Shaping an antibody against a helix-turn-helix protein

A glutamine sits at the end of a helix, just where an aspartate begins a short loop. Both belong to our target, a helix-turn-helix domain-containing protein from Gammaproteobacteria, of which the sequence here may be a single domain.

Target: MWLSPVRARWLGYLYHAHASGLTLSEYAARQDVSLAELMDWERRLREAGIAVPERHRPARFVAVEVVA

The binder is an antibody Fv, with heavy (VH) and light (VL) variable domains.

Starting design: VH: EVQLVESGGGLVQPGGSLKLSCAASGFTFSEYPMNWVRQAPGKGLEWVARIYSKAFNYDTYYADSVKDRFTISRDDSKNTAYLQMNNLKTEDTAVYYCARFNSGPGGGGHYWGQGTLVTVSS VL: QTVVTQEPSLTVSPGGTVTLTCGSSTGDITYGKPVNWVQQKPGQAPRGLIGSTDSRFSGTPARFSGSLLGGKAALTLSGVQPEDEAEYYCLLKDLISNVFGGGTKLTVL

In silico complex, binder last:
């Protein structure tokens, strides 16, 4: 299946976000990209049957490992 | 109408300090990252610093050329960003612009102030 | 340290077409590393033209278009007008890194 230019564009953002190790919210802020549009295009690409990268989850409280 | 107005430029000796202000209007200032960009006489644009919104804990980032000498800050209650410049050098002589970069494709625009001149000279 | 390279100067006739390019020292420019295009006329503040690589800001004439071309960002002016004579900067954004190119002086003759 050939990607349209607009789909390729938004998939590029999503892959860069994944490679950066950031959540979509963090990525959107740093890249000056609308989070709402980024999430909307993630959904549209999935609905079109296009593989999208997994999101990184926000950091959360975890016990600090103090021993090896 | 989005407006950004810089102030606080002037003549200062090497090693001196200066604080610039950027008064913002026409948008919800507290929701946007803000940037400082400078232009030395006859030279190109150089990004200087960025401060993120409260949602990102007001995180700051700097160009290597100004790191540890310049501090970007903001006061959301006054819709104002600041650039504290310490230990100024002659190569810091430039027009200093504040800018709000766009927030996505087709959205928000990319806005600049008129600039304020900083001259660092003996 | 990223270096962003632009043609130092270009010349175009009125009504002509010209393409300005913006390349990164760190590799190909992709959609995930957006480029803004900024116009500056002598004695004036910069003006944003294009954001997110290919999106015109409000008030940007339709003759300006942004694209990716051969691993570089490109600004194409079609039907160039005398008032387009200016310096054009690209701004490459890669996460927290913001780097301007050296600028292209466009002469309209």
């Amino acid at each position: 299946m050939w990607l349209s230019p607009v789909r390729a564009r938004w998939l590029g953002y999503l892959y860069h976000a994944h490679a950066s190790g950031l959540t979509l919210s963090e990525y959107a802020a740093r890249q000056d990209v609308s989070l709402a549009e980024l999430m909307d295009w993630e959904r549209r690409l999935r609905e079109a049957g296009i593989a999208v990268p997994e999101r990184h989850r926000p950091a959360r409280f975890v016990a600090v490992e103090v021993v090896a | 109408e989005v407006q950004l107005v810089e102030s606080g430029g002037g003549l200062v000796q090497p090693g001196g300090s200066l604080k610039l202000s950027c008064a913002a209007s026409g948008f919800t200032f507290s929701e946007y990252p803000m940037n400082w960009v400078r232009q030395a006489p006859g030279k190109g644009l150089e990004w200087v610093a960025r401060i993120y919104s409260k949602a990102f804990n007001y995180d700051t980032y700097y160009a290597d050329s100004v790191k540890d000498r310049f501090t970007i800050s903001r006061d959301d209650s006054k819709n104002t960003a600041y650039l504290q410049m310490n230990n100024l050098k002659t190569e810091d002589t430039a027009v200093y612009y504040c800018a709000r970069f766009n927030s996505g494709p087709g959205g928000g625009g990319h806005y600049w102030g008129q600039g304020t001149l900083v001259t660092v000279s003996s | 340290q990223t270096v962003v390279t632009q043609e130092p100067s270009l010349t175009v006739s009125p009504g002509g077409t010209v393409t300005l390019t913006c390349g990164s020292s760190t590799g190909d420019i992709t959609y995930g590393k957006p480029v803004n295009w900024v116009q500056q006329k002598p004695g004036q503040a910069p003006r944003g033209l294009i954001g997110s690589t290919d999106s015109r800001f409000s008030g940007t004439p339709a003759r300006f278009s942004g694209s990716l071309l051969g691993g570089k960002a490109a600004l194409t002016l079609s039907g160039v007008q005398p008032e387009d004579e200016a310096e054009y900067y690209c701004l490459l954004k890669d996460l927290i890194s913001n780097v301007f190119g050296g600028g292209t002086k466009l002469t309209v003759l």

Numbering runs sequentially along each chain and follows no antibody scheme. All structures and binding effects come from computer models, and none is measured. Each step changes the parent, meaning the best design so far. The starting design cannot be placed reliably on the target, so we begin without contacts to consult.

Problem: Is a variant with VH R50H, VH P105Y and VL K93L predicted to bind the target more tightly than the parent?

Solution: No, predicted binding is weaker. The changes give up positive charges in CDR-H2 and CDR-L3 and replace a rigid CDR-H3 proline with a large aromatic. Neither design has a dependable pose, and no single change can take the blame. The parent stays.

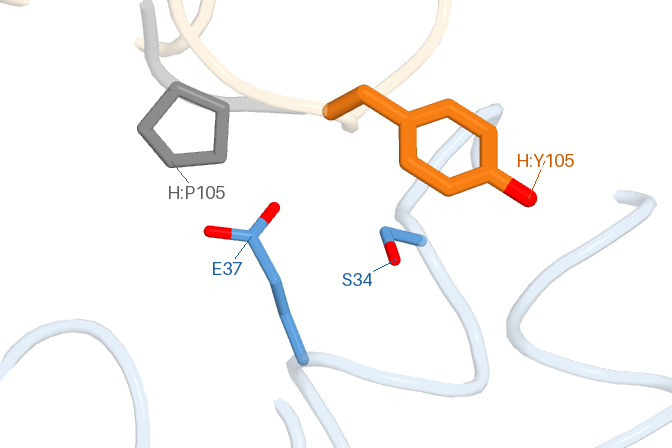
VH P105Y near target S34 and E37, with the parent laid onto the variant's pose, the old side chain gray, the new one orange and target residues blue. Only one of the repeated predictions is pictured each time, with dashes for its possible hydrogen bonds; a bond that most other predictions lack is treated as absent in the text.

Problem: What does VH F101G do to predicted affinity?

Solution: It lowers it, and the change is dropped. Trading a ring for glycine may leave CDR-H3 less well supported, though there are no trustworthy contacts to confirm this.

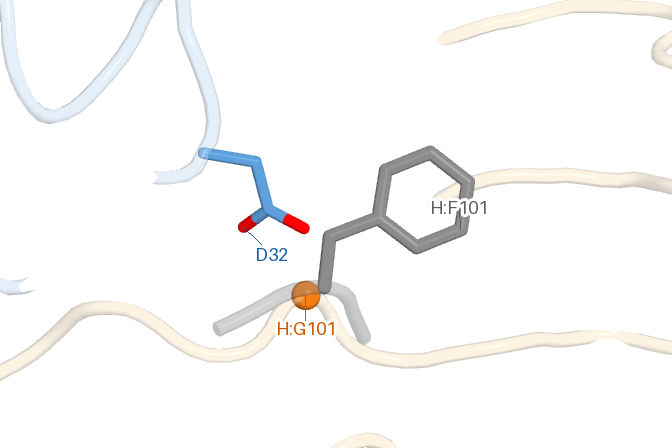
VH F101G near target D32, with the parent laid onto the variant's pose.

Problem: Could VL K93R cost the binder some of its modelled grip?

Solution: No, the modelled grip stays about as before. Arginine preserves a long, positive side chain in CDR-L3, which may be why it is tolerated. The pose remains uncertain, and lysine is kept.

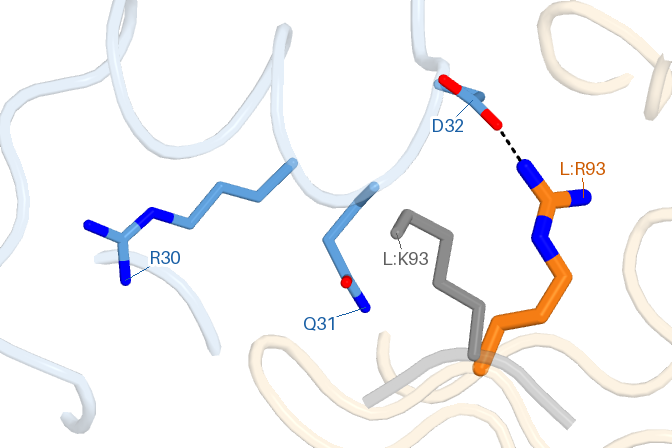
VL K93R with target R30, Q31 and D32.

Problem: Should we expect the VL L95E variant to bind more tightly than the parent?

Solution: No, computed binding is weaker, so leucine stays. This CDR-L3 position may prefer a hydrophobic side chain to an acid, an inference from chemistry alone while the pose is unsettled.

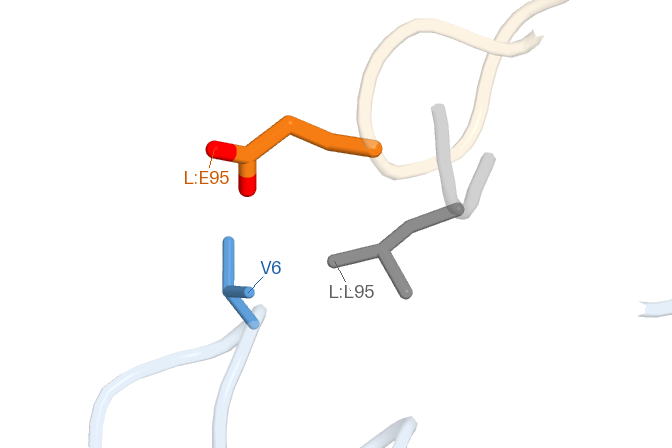
VL L95E near target V6, with the parent superposed on the variant's pose.

Problem: How does VL Y31K affect computed affinity?

Solution: It leaves the prediction essentially unchanged. Neither version docks convincingly, so contacts cannot tell us why CDR-L1 accepts a charge in place of a ring. Tyrosine remains.

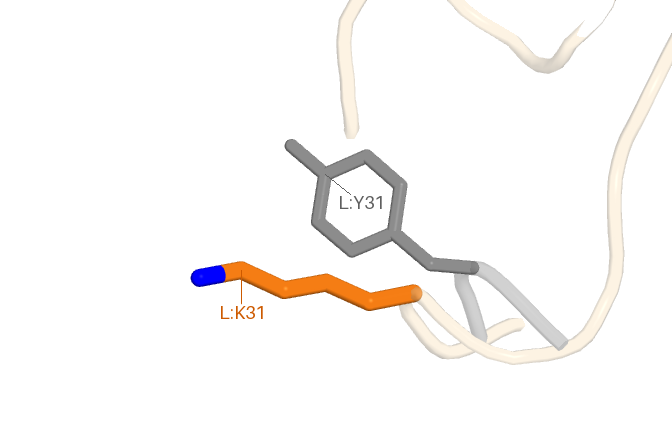
VL Y31K, with the parent laid onto the variant's pose and no target residue near enough to draw.

Problem: Could VL K33R loosen the predicted hold on the target?

Solution: No, the predicted hold is much the same. This CDR-L1 change conserves charge and does not settle the pose. We keep the parent.

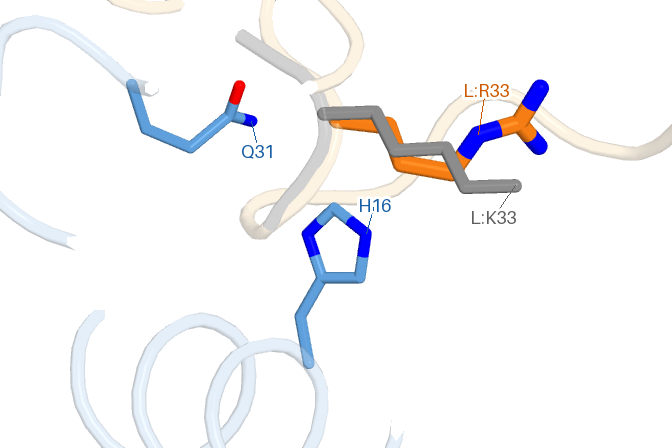
VL K33R with target H16 and Q31.

Problem: With VH S103K, VL D94S and VL L95T together, is modelled binding tighter than the parent's?

Solution: No, it is predicted to be weaker, and all are discarded. CDR-H3 gains a positive charge, while CDR-L3 loses an acid and trades leucine for a smaller, more polar residue. The result echoes VL L95E, but the effects cannot be separated, and no reliable pose helps.

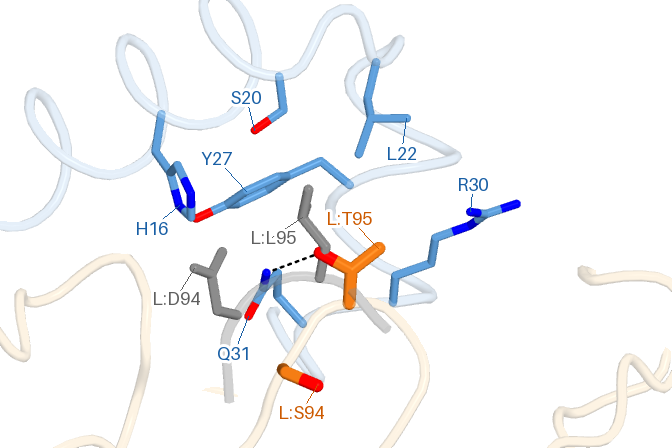
VL L95T and D94S with target H16, S20, L22, Y27, R30 and Q31.

Problem: What does VH F56Y do to expected affinity?

Solution: Expected affinity is about the same. The CDR-H2 ring survives and only gains a hydroxyl, plausibly too mild a difference to matter. Placement is still doubtful, and phenylalanine stays.

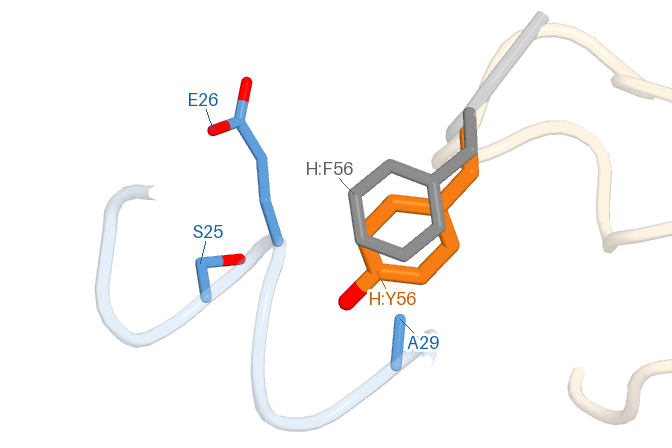
VH F56Y with target S25, E26 and A29.

Problem: Could VH R50E, VL G32A and VL K93N cost some computed grip?

Solution: Yes, the computed grip loosens, and the parent stands. One positive charge is reversed, another is removed, and a CDR-L1 glycine gains a methyl group. Both steps that replace VH R50 and VL K93 together fare worse, suggesting that these charges help, but neither isolates them or yields a credible pose.

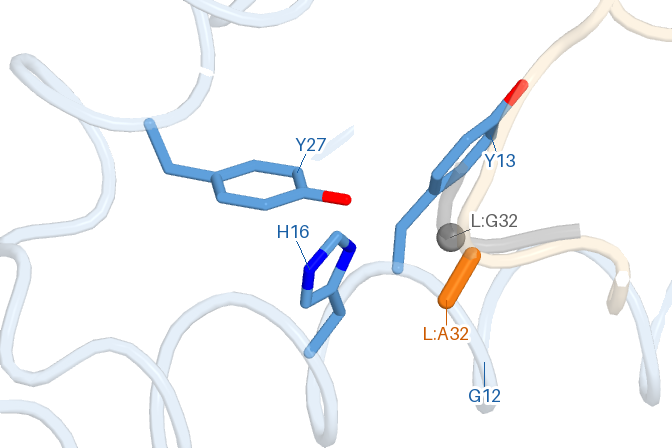
VL G32A with target G12, Y13, H16 and Y27.

Problem: Does the VL S52Y variant bind more tightly than the parent in the model?

Solution: No, modelled binding is essentially unchanged, and serine stays. The extra aromatic surface in CDR-L2 leaves the docking unresolved, with no contacts to interpret.

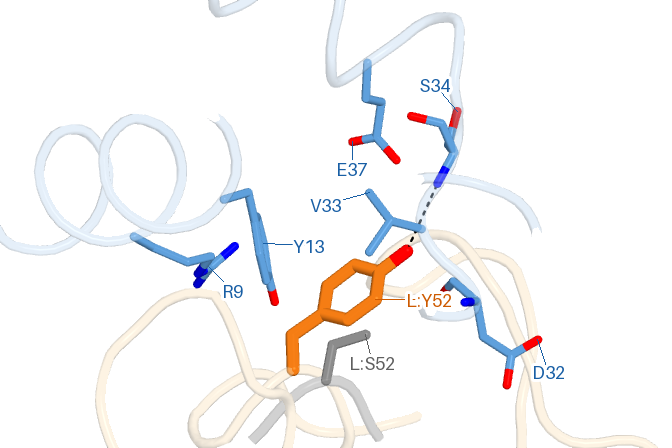
VL S52Y with target R9, Y13, D32, V33, S34 and E37.

Problem: What happens to predicted affinity with VH G107Y?

Solution: Predicted affinity rises, and this variant becomes the parent. The binder now has a credible pose, in which the new CDR-H3 tyrosine lies against target D32, V33 and S34. Its broad ring can cover this loop as glycine cannot, and probably helps anchor the complex. Tyrosine suits such a mix of polar and hydrophobic neighbors.

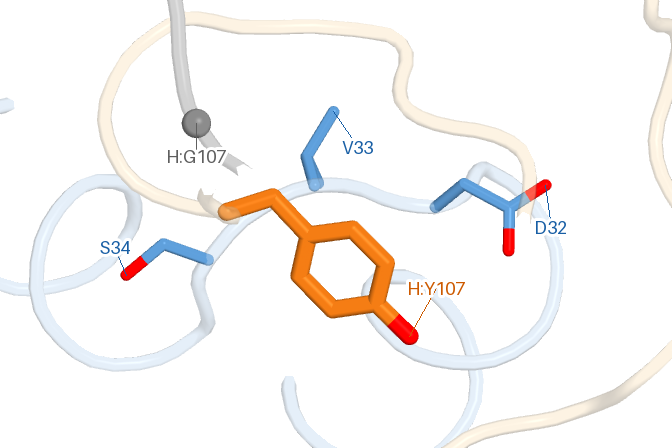
VH G107Y with target D32, V33 and S34.

Problem: Could VL G32H cost the new parent some of its predicted grip?

Solution: Yes, the predicted grip loosens, so glycine is retained. In the parent, the backbone of this CDR-L1 residue hydrogen bonds to target H16, Y27 and Q31. With histidine, the pose becomes uncertain again. Such a close backbone approach probably leaves little room for a side chain, which also fits the step containing VL G32A.

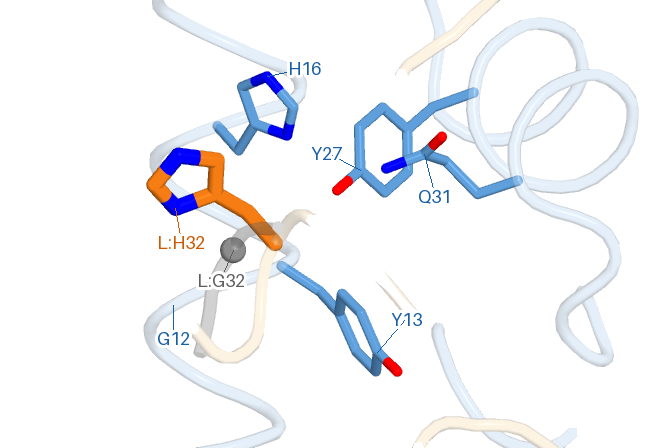
VL G32H with target G12, Y13, H16, Y27 and Q31.

Problem: Is the VH N102S variant computed to bind more tightly than the parent?

Solution: Yes, computed binding is far tighter, and the change is carried forward. Asparagine and serine both merely graze target D32, so local contacts do not explain the gain. Elsewhere, VL P34 comes to rest on target Q31 and VL S55 gains a hydrogen bond to target R9, while VL G32 loses its backbone bond to target Q31. Perhaps the smaller CDR-H3 residue lets the whole Fv seat differently.

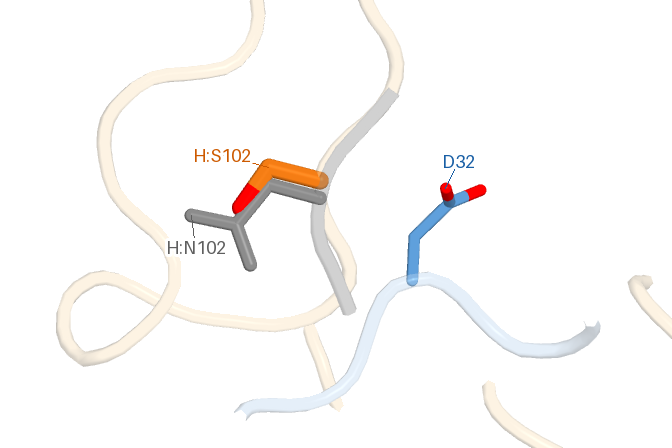
VH N102S with target D32.

Problem: What do VH G106A, VL P34L and VL S55A together do to modelled affinity?

Solution: They raise modelled affinity, and all pass into the parent. VH G106 only brushes target S34 and E37, whereas alanine packs against that glutamate. VL L34 meets target Y13 and Q31 as proline does, but with a larger, more flexible hydrophobic side chain. VL A55 gives up serine's hydrogen bond to target R9 and makes no lasting contact.

Nearby, VL T53 and framework residue VL L68 now press against target R9. VL S52 loses its packing there and its hydrogen bond to target Y13, and VL G32 loses its backbone bond to target Y27. Better packing may outweigh the lost bonds, but no one change can be credited.

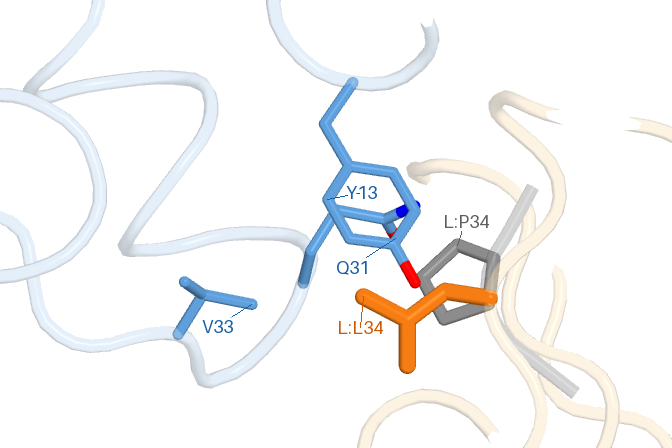
VL P34L with target Y13, Q31 and V33.

Problem: Could VL L95Q cost the binder some of its expected grip?

Solution: Yes, the expected grip loosens greatly, and leucine stays. In the parent it nestles among target H16, L22, Y27, R30 and Q31, and its backbone hydrogen bonds to that glutamine. The variant has no dependable pose. A polar amide probably suits this partly hydrophobic patch poorly, in keeping with VL L95E and the step containing VL L95T.

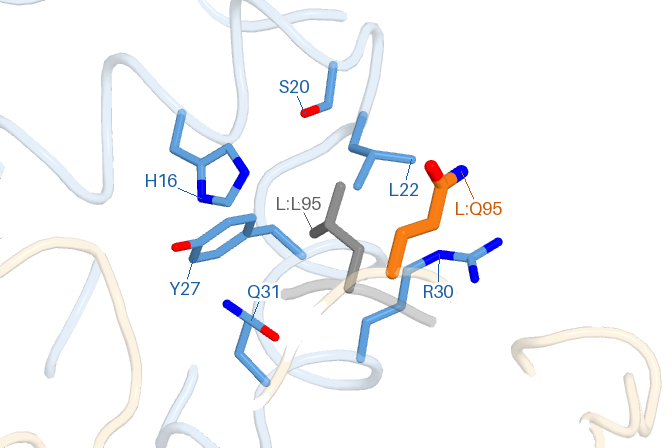
VL L95Q with target H16, S20, L22, Y27, R30 and Q31, the variant laid onto the parent's pose.

The best design overall carries VH N102S, G106A and G107Y with VL P34L and S55A. It is predicted to bind far better than the start, and its interface is modelled with confidence.

Final design: VH: EVQLVESGGGLVQPGGSLKLSCAASGFTFSEYPMNWVRQAPGKGLEWVARIYSKAFNYDTYYADSVKDRFTISRDDSKNTAYLQMNNLKTEDTAVYYCARFSSGPAYGGHYWGQGTLVTVSS VL: QTVVTQEPSLTVSPGGTVTLTCGSSTGDITYGKLVNWVQQKPGQAPRGLIGSTDARFSGTPARFSGSLLGGKAALTLSGVQPEDEAEYYCLLKDLISNVFGGGTKLTVL

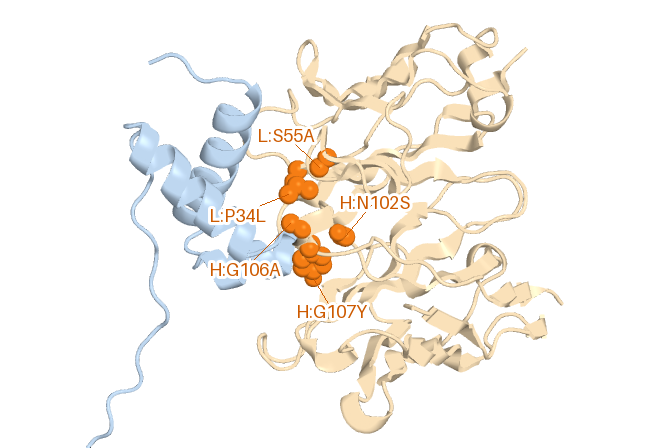
The final complex, with the target pale blue, the binder pale orange and side chains that differ from the start as orange spheres.

What does this target want? The predictions favor hydrophobic packing around target Q31, the glutamine at the helix end, supplied by VL L95 and L34. They also favor glycine at VL 32, whose backbone bonds to target H16, a residue that VL D94 also engages. Target D32 is met by positive side chains, forming salt bridges with VH R50 and VL K93, and it pairs backbone to backbone with VH S103. Along that loop, the favored CDR-H3 has tyrosine at VH 107 and a small serine at VH 102, with VH A106 reaching target E37.

Around this core, VH F56 covers target S25, E26 and A29, and VH Y52 and Y61 engage target R30. Target R9 forms a salt bridge with VL D54 and lies against VL Y31, T53 and L68. These contacts describe the final model, and no step shows them to be essential.

The predictions argue against polar or acidic residues at VL 95, bulk at VL 32 and glycine at VH 101. More tentatively, since the evidence comes from combined changes, they argue against removing the positive charges that face target D32.